User: The target is Immunity protein 52 domain-containing protein, from Archangiaceae.

Target sequence: MPATRENQIGMIVYAPALAGDDGRTLAVVHAMERAHPGLRIGLMISDEGKLIPLPDRDAFVARESSRGEMPPLRSTDDNFRVSVTGWGKPAGISPGGRAQFEFHVALPLSAAGSAAAAALLEAVAEDARAFWGHATPFSAGVDIARQTKNRPDGLEPPPRGLPVIKSPVAMRSPEIPHRLGWLNYWSDAAARAIGFPDPARDAELVSRSRRTATGGWVVMLTDAPLDLDNPAHLDALKRAYERFPEIGGRSTP

Starting minibinder: SIVELIYLVFDEDEMDDDVVDALDEIEKAGGDLSKVDPEILKKLQKKAKYKVYIFVILKKSLNS

Backbone model:
Amino acid sequence: MPATRENQIGMIVYAPALAGDDGRTLAVVHAMERAHPGLRIGLMISDEGKLIPLPDRDAFVARESSRGEMPPLRSTDDNFRVSVTGWGKPAGISPGGRAQFEFHVALPLSAAGSAAAAALLEAVAEDARAFWGHATPFSAGVDIARQTKNRPDGLEPPPRGLPVIKSPVAMRSPEIPHRLGWLNYWSDAAARAIGFPDPARDAELVSRSRRTATGGWVVMLTDAPLDLDNPAHLDALKRAYERFPEIGGRSTP
Amino acid sequence: SIVELIYLVFDEDEMDDDVVDALDEIEKAGGDLSKVDPEILKKLQKKAKYKVYIFVILKKSLNS
């Protein structure tokens, strides 16, 4: 089944810039395979879009990491298509002027993919040492992208009544989550930066969340993949933005 | 596929109308970039300059 906007979940975690040979890209690949039994990230996607078997996957990933790179990798199972890549972002376009490395994952918007998404987000974020991250159906991601203040039209409010958020470069710190998704990873530092959890305010959200080994959180905003055409989902997203004014830089001018 | 790669690398932070239009055209073409208007691909390439893997693909397509 061909990849479309409607049949994929996108996942991104935002992590510190790669430092020499720190091993995180390979660690992330291993973590993904541990988090989902049967998953094997054994292919590369070539610049022509073709699937190329990797003769020694671990050596390939480590070699590319020594050059600061993580070429697009893909699961060997064509019936459960999981892909992962990453790249560095320079300080000049990054929150707080701090260079980052982003890990990007795509997986199916299916029963199997939806069931795997939280464990995969946790695995990727923890081994990446991410500040924060999210996993969201790509179809919802288009409207979410239009929340950013630097939209070309400038005059129109974000769709669906969603709040305006700052562009990434305008965020004061990489530890503050920039946006909300269906599934959210917040490192311990990110959770503290936004005041999560507050026992008086967050009992329901905590009941749909779990702590990670490093003291972070995986937070499920809606009990099914986020669908902005579902009024309950849209309301949940809006209430979460109201609860966490720090997200998207909305608590400061 | 090319479509898989494109959705893997583009995130919501960089979506504007030009990017959305380009993604729609590439999806309609089934990932065959030779069937997409080169001006659309050039606009996408400008947005992709820090996404090294898709930038190379777009550059090769525009040069062929």
């Amino acid at each position: 089944m061909p990849a479309t906007r409607e049949n994929q979940i996108g996942m991104i975690v935002y992590a510190p810039a790669l430092a020499g040979d720190d091993g995180r890209t390979l660690a992330v690949v291993h973590a993904m395979e541990r988090a989902h039994p049967g998953l094997r990230i054994g292919l590369m996607i070539s610049d022509e879009g073709k699937l190329i078997p990797l003769p020694d996957r671990d050596a390939f990933v480590a070699r590319e990491s020594s050059r600061g790179e993580m070429p697009p990798l893909r699961s060997t199972d064509d019936n459960f298509r999981v892909s992962v890549t990453g790249w560095g972002k320079p300080a000049g376009i990054s929150p707080g002027g701090r260079a980052q490395f982003e890990f990007h994952v795509a997986l199916p918007l299916s029963a199997a993919g939806s069931a795997a998404a939280a464990a995969l987000l946790e695995a990727v974020a923890e081994d990446a040492r991410a500040f924060w991250g999210h996993a969201t159906p790509f179809s919802a991601g288009v409207d979410i992208a239009r929340q950013t203040k630097n939209r070309p039209d400038g005059l129109e409010p974000p769709p669906r009544g969603l709040p305006v958020i700052k562009s990434p470069v305008a965020m004061r710190s990489p530890e503050i989550p920039h946006r909300l998704g269906w599934l959210n990873y917040w490192s311990d530092a990110a959770a503290r930066a936004i005041g999560f959890p507050d026992p008086a305010r967050d009992a329901e959200l905590v009941s749909r969340s779990r702590r990670t080994a490093t003291g972070g959180w995986v937070v499920m905003l809606t009990d099914a993949p986020l669908d902005l055409d579902n009024p309950a989902h849209l309301d949940a997203l809006k209430r979460a933005y109201e609860r966490f004014p720090e997200i998207g830089g909305r608590s400061t001018p | 596929s090319i479509v898989e790669l494109i959705y893997l690398v583009f995130d919501e932070d960089e979506m504007d109308d030009d990017v959305v239009d380009a993604l729609d055209e590439i999806e309609k073409a089934g990932g065959d970039l030779s069937k997409v208007d080169p001006e659309i691909l050039k606009k996408l390439q400008k947005k992709a300059k820090y996404k090294v893997y898709i930038f190379v693909i777009l550059k090769k397509s525009l040069n062929s």

All structures and binding outcomes here are computed, not measured.

Explain what lysine in place of Glu12, with proline in place of Val52, does to the binder's binding.

Model: The pair enhances predicted binding and becomes the reference. Position 12, in a loop, trades a salt bridge with the target's Arg179 for packing against its Ile12 and Phe138. Position 52 has no steady contact either way, and neither substitution can be credited alone.

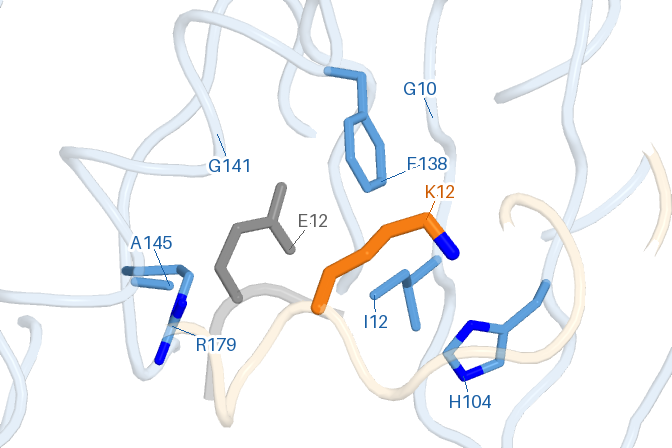
Lysine in place of Glu12 near target Ile12, Phe138 and Arg179, with the old side chain gray, the new orange and target residues blue. These views use one predicted model apiece and draw its polar contacts as dashes; the description keeps to bonds found in a majority of the models.

User: Would serine in place of Asp13 strengthen the binder's grip?

Model: No, it weakens the modelled grip. This loop aspartate forms a salt bridge with the target's Arg179 and a hydrogen bond with its Tyr14. Neutral serine keeps neither, which may explain the loss.

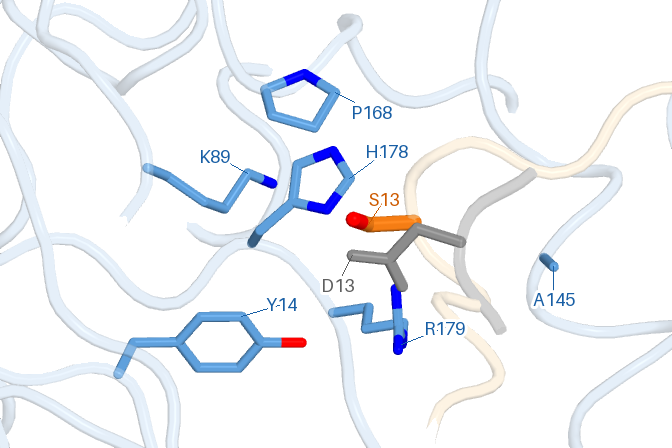
Serine in place of Asp13, near target Tyr14 and Arg179.

User: Might isoleucine in place of Val56 make this a weaker binder?

Model: Not weaker, just equivalent in the predictions, so valine stays. Either side chain, on the fourth helix, only grazes the target's Asp47.

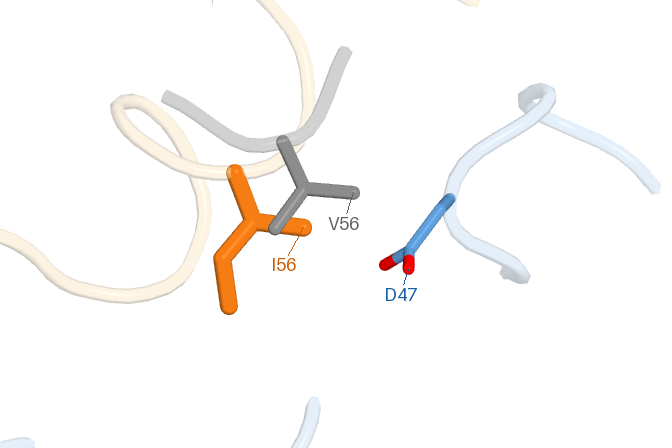
Isoleucine in place of Val56, near target Asp47.

User: Explain what proline in place of Lys12 does.

Model: It enhances predicted binding, giving a new reference. Packing shifts from the target's Ile12 and Phe138 to its His134, and the binder's Leu8 regains a backbone hydrogen bond to target His104. Proline's rigid ring may steady the loop.

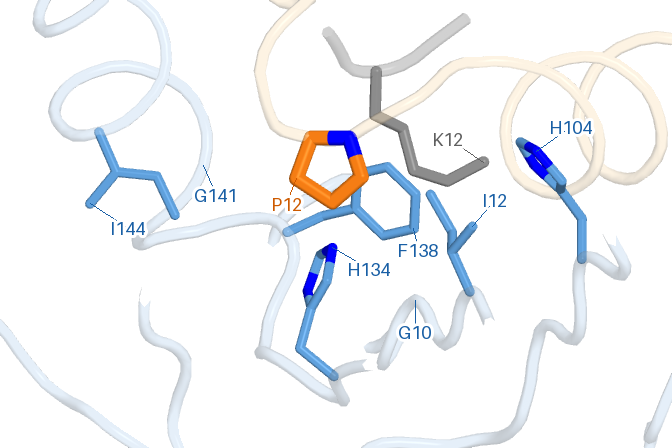
Proline in place of Lys12, near target Ile12, His134 and Phe138.

User: Would phenylalanine in place of Leu5, plus valine in place of Leu8, strengthen the grip?

Model: No, the computed grip weakens. Both sit on the first helix. Leu8 nestles among the target's Pro72, Ser83, Val84, Thr85, His104 and Val105, while shorter valine reaches only the stretch from His104 to Ala106. Phenylalanine moves position 5 from target Pro72 to Ile45. Either substitution could be responsible.

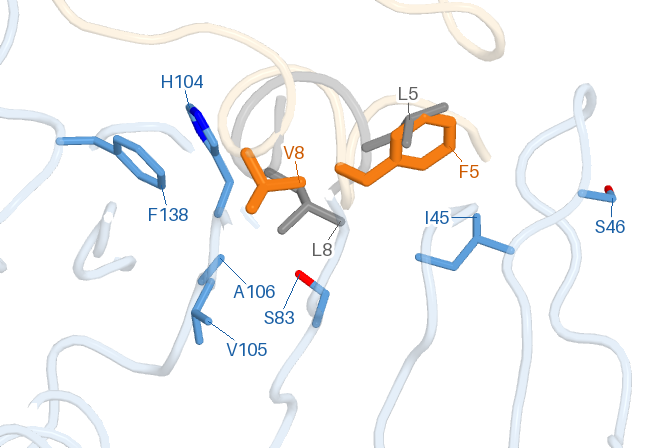
Valine in place of Leu8 and phenylalanine in place of Leu5, near target Ile45, Ser83 and His104.

User: I wonder whether isoleucine in place of Glu4, with tyrosine in place of Leu8, makes a weaker binder.

Model: Yes, a far weaker one by prediction, with no reliable pose to inspect. Isoleucine cannot make the glutamate's salt bridges with the target's Arg74 and Arg81, and tyrosine may be too bulky for leucine's pocket, though both explanations are inferences.

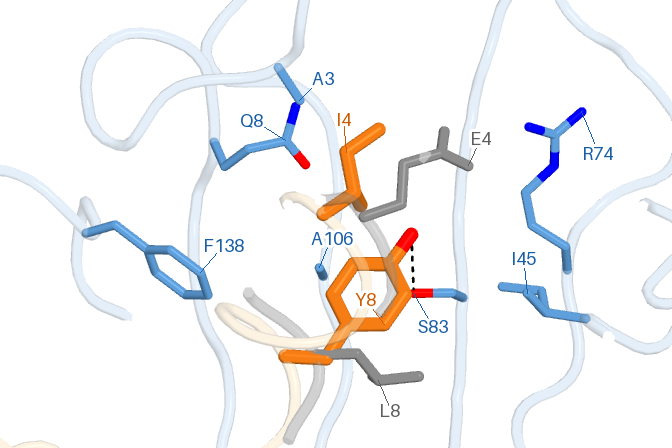
Tyrosine in place of Leu8 and isoleucine in place of Glu4, near target Arg74, Ser83 and Ala106.

User: What does alanine in place of Leu8, together with tyrosine in place of Met15, do?

Model: It impairs predicted binding. Alanine merely brushes the pocket that leucine fills, while loop position 15 leaves the target's Phe138 for its Gly141 and Val142. This candidate cannot separate the two effects.

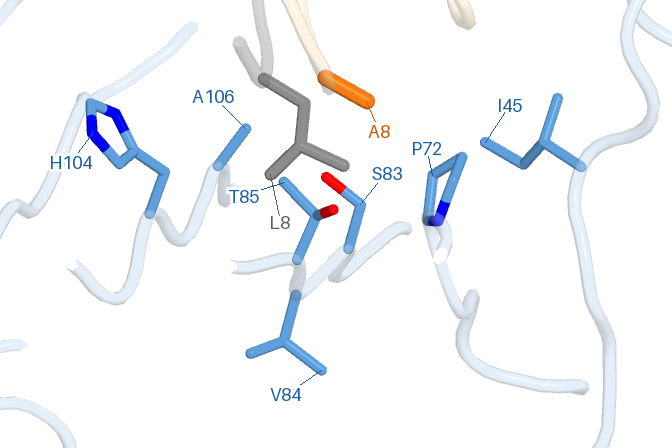
Alanine in place of Leu8, near target Pro72, Thr85 and His104.

User: Would alanine in place of Leu8 strengthen the grip on its own?

Model: No, it weakens the modelled grip even with Met15 retained. Close packing against the target's Pro72 and neighboring strands disappears, as does the backbone hydrogen bond to its His104. A methyl group seems too small to fill this site.

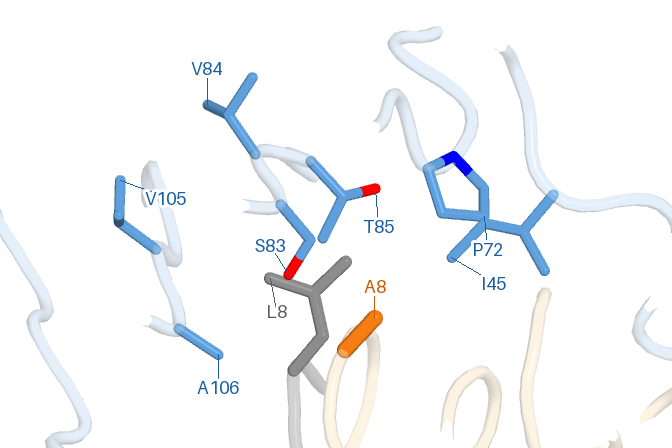
Alanine in place of Leu8, near target Pro72, Ser83 and Val105.

User: Could you tell me if serine in place of Val9, with alanine in place of Ile57, makes a weaker binder?

Model: Not weaker; predicted to be stronger, in fact, and this candidate becomes the reference. Serine, on the first helix, loosens valine's contact with the target's Trp87, while alanine, on the fourth, still rests against target Asp47. The contacts do not explain the gain or show which substitution supplies it.

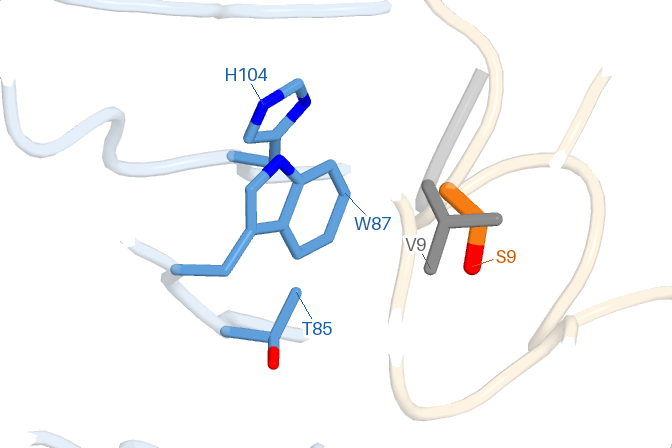
Serine in place of Val9, near target Trp87 and His104.

User: Explain the effect of glutamine in place of Glu27.

Model: It leaves predicted binding about unchanged and is not kept. The glutamate, on the second helix, hardly reaches the target's Ala3 and Thr4. Glutamine's amide adds a hydrogen bond to that alanine's backbone, apparently too peripheral to matter.

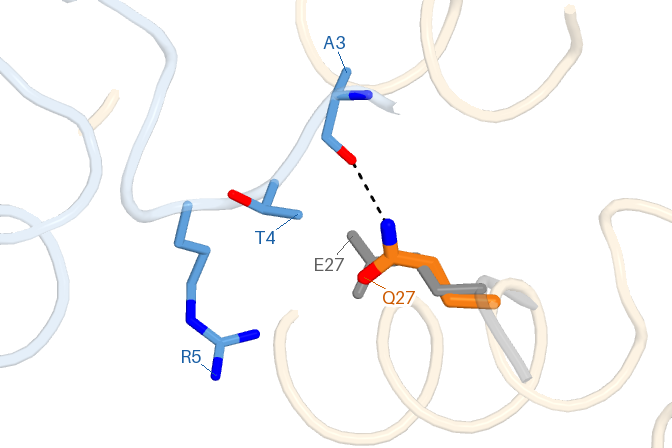
Glutamine in place of Glu27, near target Ala3 and Thr4.

User: Would tyrosine in place of Glu4 tighten the grip?

Model: No, the computed grip loosens. Tyrosine packs against the target's Ala3 and Arg81 and hydrogen-bonds to Arg81 and the Met1 backbone, but the salt bridge with target Arg74 is lost. Negative charge probably suits this arginine-lined patch better.

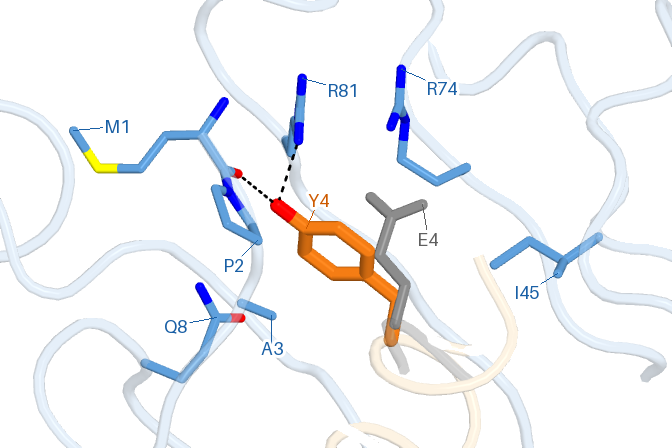
Tyrosine in place of Glu4, near target Met1, Arg74 and Arg81.

User: Might leucine in place of Tyr7, with serine in place of Asp13, make a weaker binder?

Model: Not weaker, just equivalent as modelled, so the reference stands. Leucine keeps the first helix against the target's Ala3, Thr4, Arg5, Gln8 and Phe138, without tyrosine's hydrogen bond to the Arg5 backbone. Serine again gives up the salt bridge to target Arg179. Either that bridge matters less in this setting or leucine compensates.

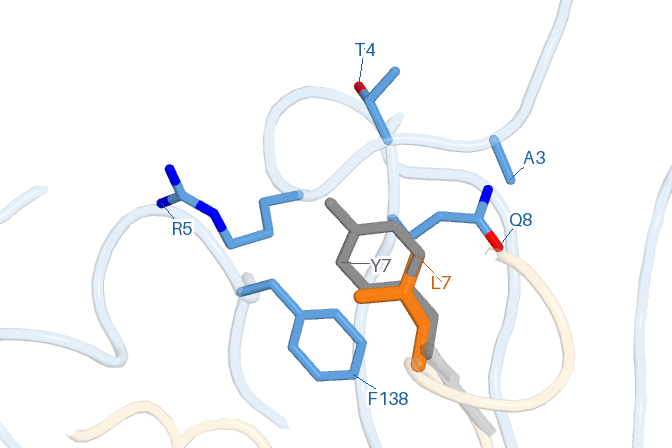
Leucine in place of Tyr7, near target Arg5, Gln8 and Phe138.

User: Explain what threonine in place of Lys51 does.

Model: It severely impairs predicted binding. Both residues lie against the target's Trp87 from a loop, so the local contacts do not account for the drop. Lysine's long, charged side chain may suit the aromatic ring better. Elsewhere, the binder's Tyr7 loses its hydrogen bond to the target's Arg5 backbone.

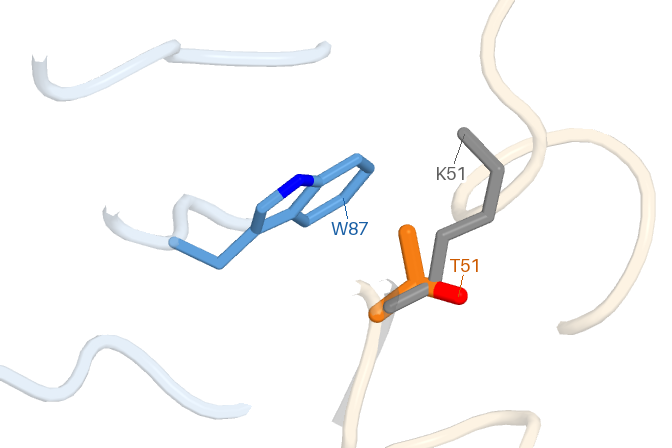
Threonine in place of Lys51, beside target Trp87.

User: Would tyrosine in place of Met15, plus lysine in place of Tyr53, strengthen the grip?

Model: No, it greatly weakens the modelled grip. From the fourth helix, Tyr53 lies against the target's Met70, Pro71, Pro72 and Trp87, hydrogen-bonding to its Glu69 and Met70 backbone. Lysine retains only Pro72 and adds a salt bridge to target Asp47. Position 15 meanwhile loses contacts including target Phe138. Removing the ring at 53 is a plausible cause, but it is not isolated.

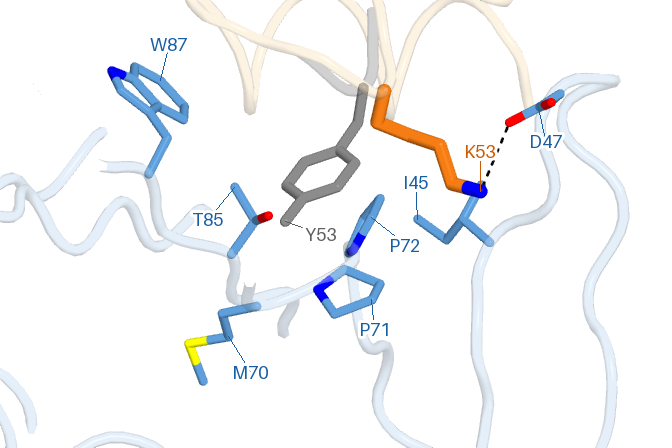
Lysine in place of Tyr53, near target Asp47, Met70, Pro72 and Trp87.

User: I wonder whether glycine in place of Asp11 makes a weaker binder.

Model: Not weaker; stronger, by prediction, so it becomes the reference. The loop aspartate presses against the target's Ile12, which glycine only skims, and the binder's Leu8 recovers its backbone hydrogen bond to target His104. Removing a charge beside a hydrophobic residue may help, as may glycine's freedom to turn.

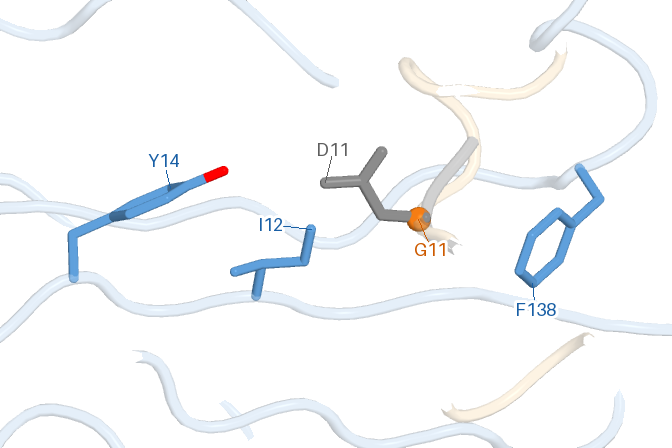
Glycine in place of Asp11, near target Ile12, Tyr14 and Phe138.

User: What does asparagine in place of Ala57 do to binding?

Model: It impairs predicted binding. Asparagine adds a hydrogen bond to the target's Asp47 backbone, but the binder's Glu4 loses its salt bridge to target Arg81, and its Ile2 slips off target Gly49. The larger side chain may shift how the binder sits.

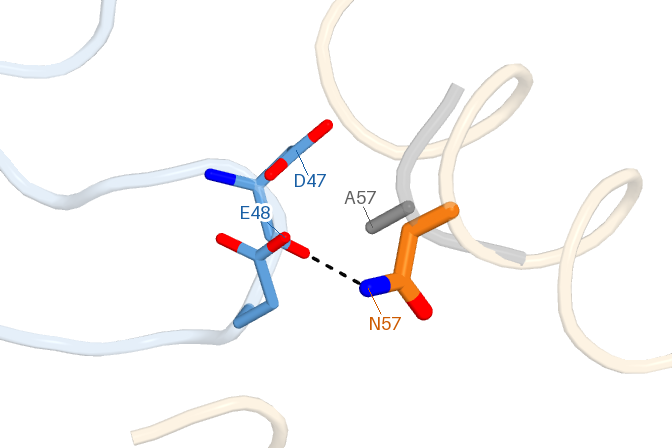
Asparagine in place of Ala57, near target Asp47 and Glu48.

User: Which design is best overall, and what does this target want?

Model: The best carries Ser9, Gly11, Pro12, Pro52 and Ala57, and is predicted to bind far better than the start, with a confidently modelled interface.

Final sequence: SIVELIYLSFGPDEMDDDVVDALDEIEKAGGDLSKVDPEILKKLQKKAKYKPYIFVALKKSLNS

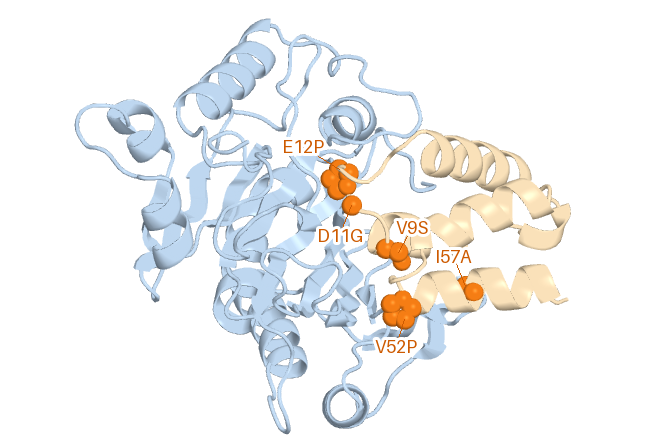
The final complex, with the target pale blue, the binder pale orange and side chains that differ from the start as orange spheres.

The predictions favor a first helix with leucine at 8, filling the pocket between the target's Pro72 and His104, and glutamate at 4, facing its Arg74 and Arg81. Position 7 appears to accept tyrosine or leucine against target Phe138. The following loop does best with glycine at 11 and proline at 12, while aspartate at 13 helps in at least one setting.

Further along the binder, the predictions favor lysine at 51 against target Trp87, probably an aromatic ring at 53 against target Pro71 and Pro72, and alanine over asparagine at 57. They argue against shrinking binder positions 8 or 51, removing the charge at 4, or counting on an extra hydrogen bond at the edge to improve binding.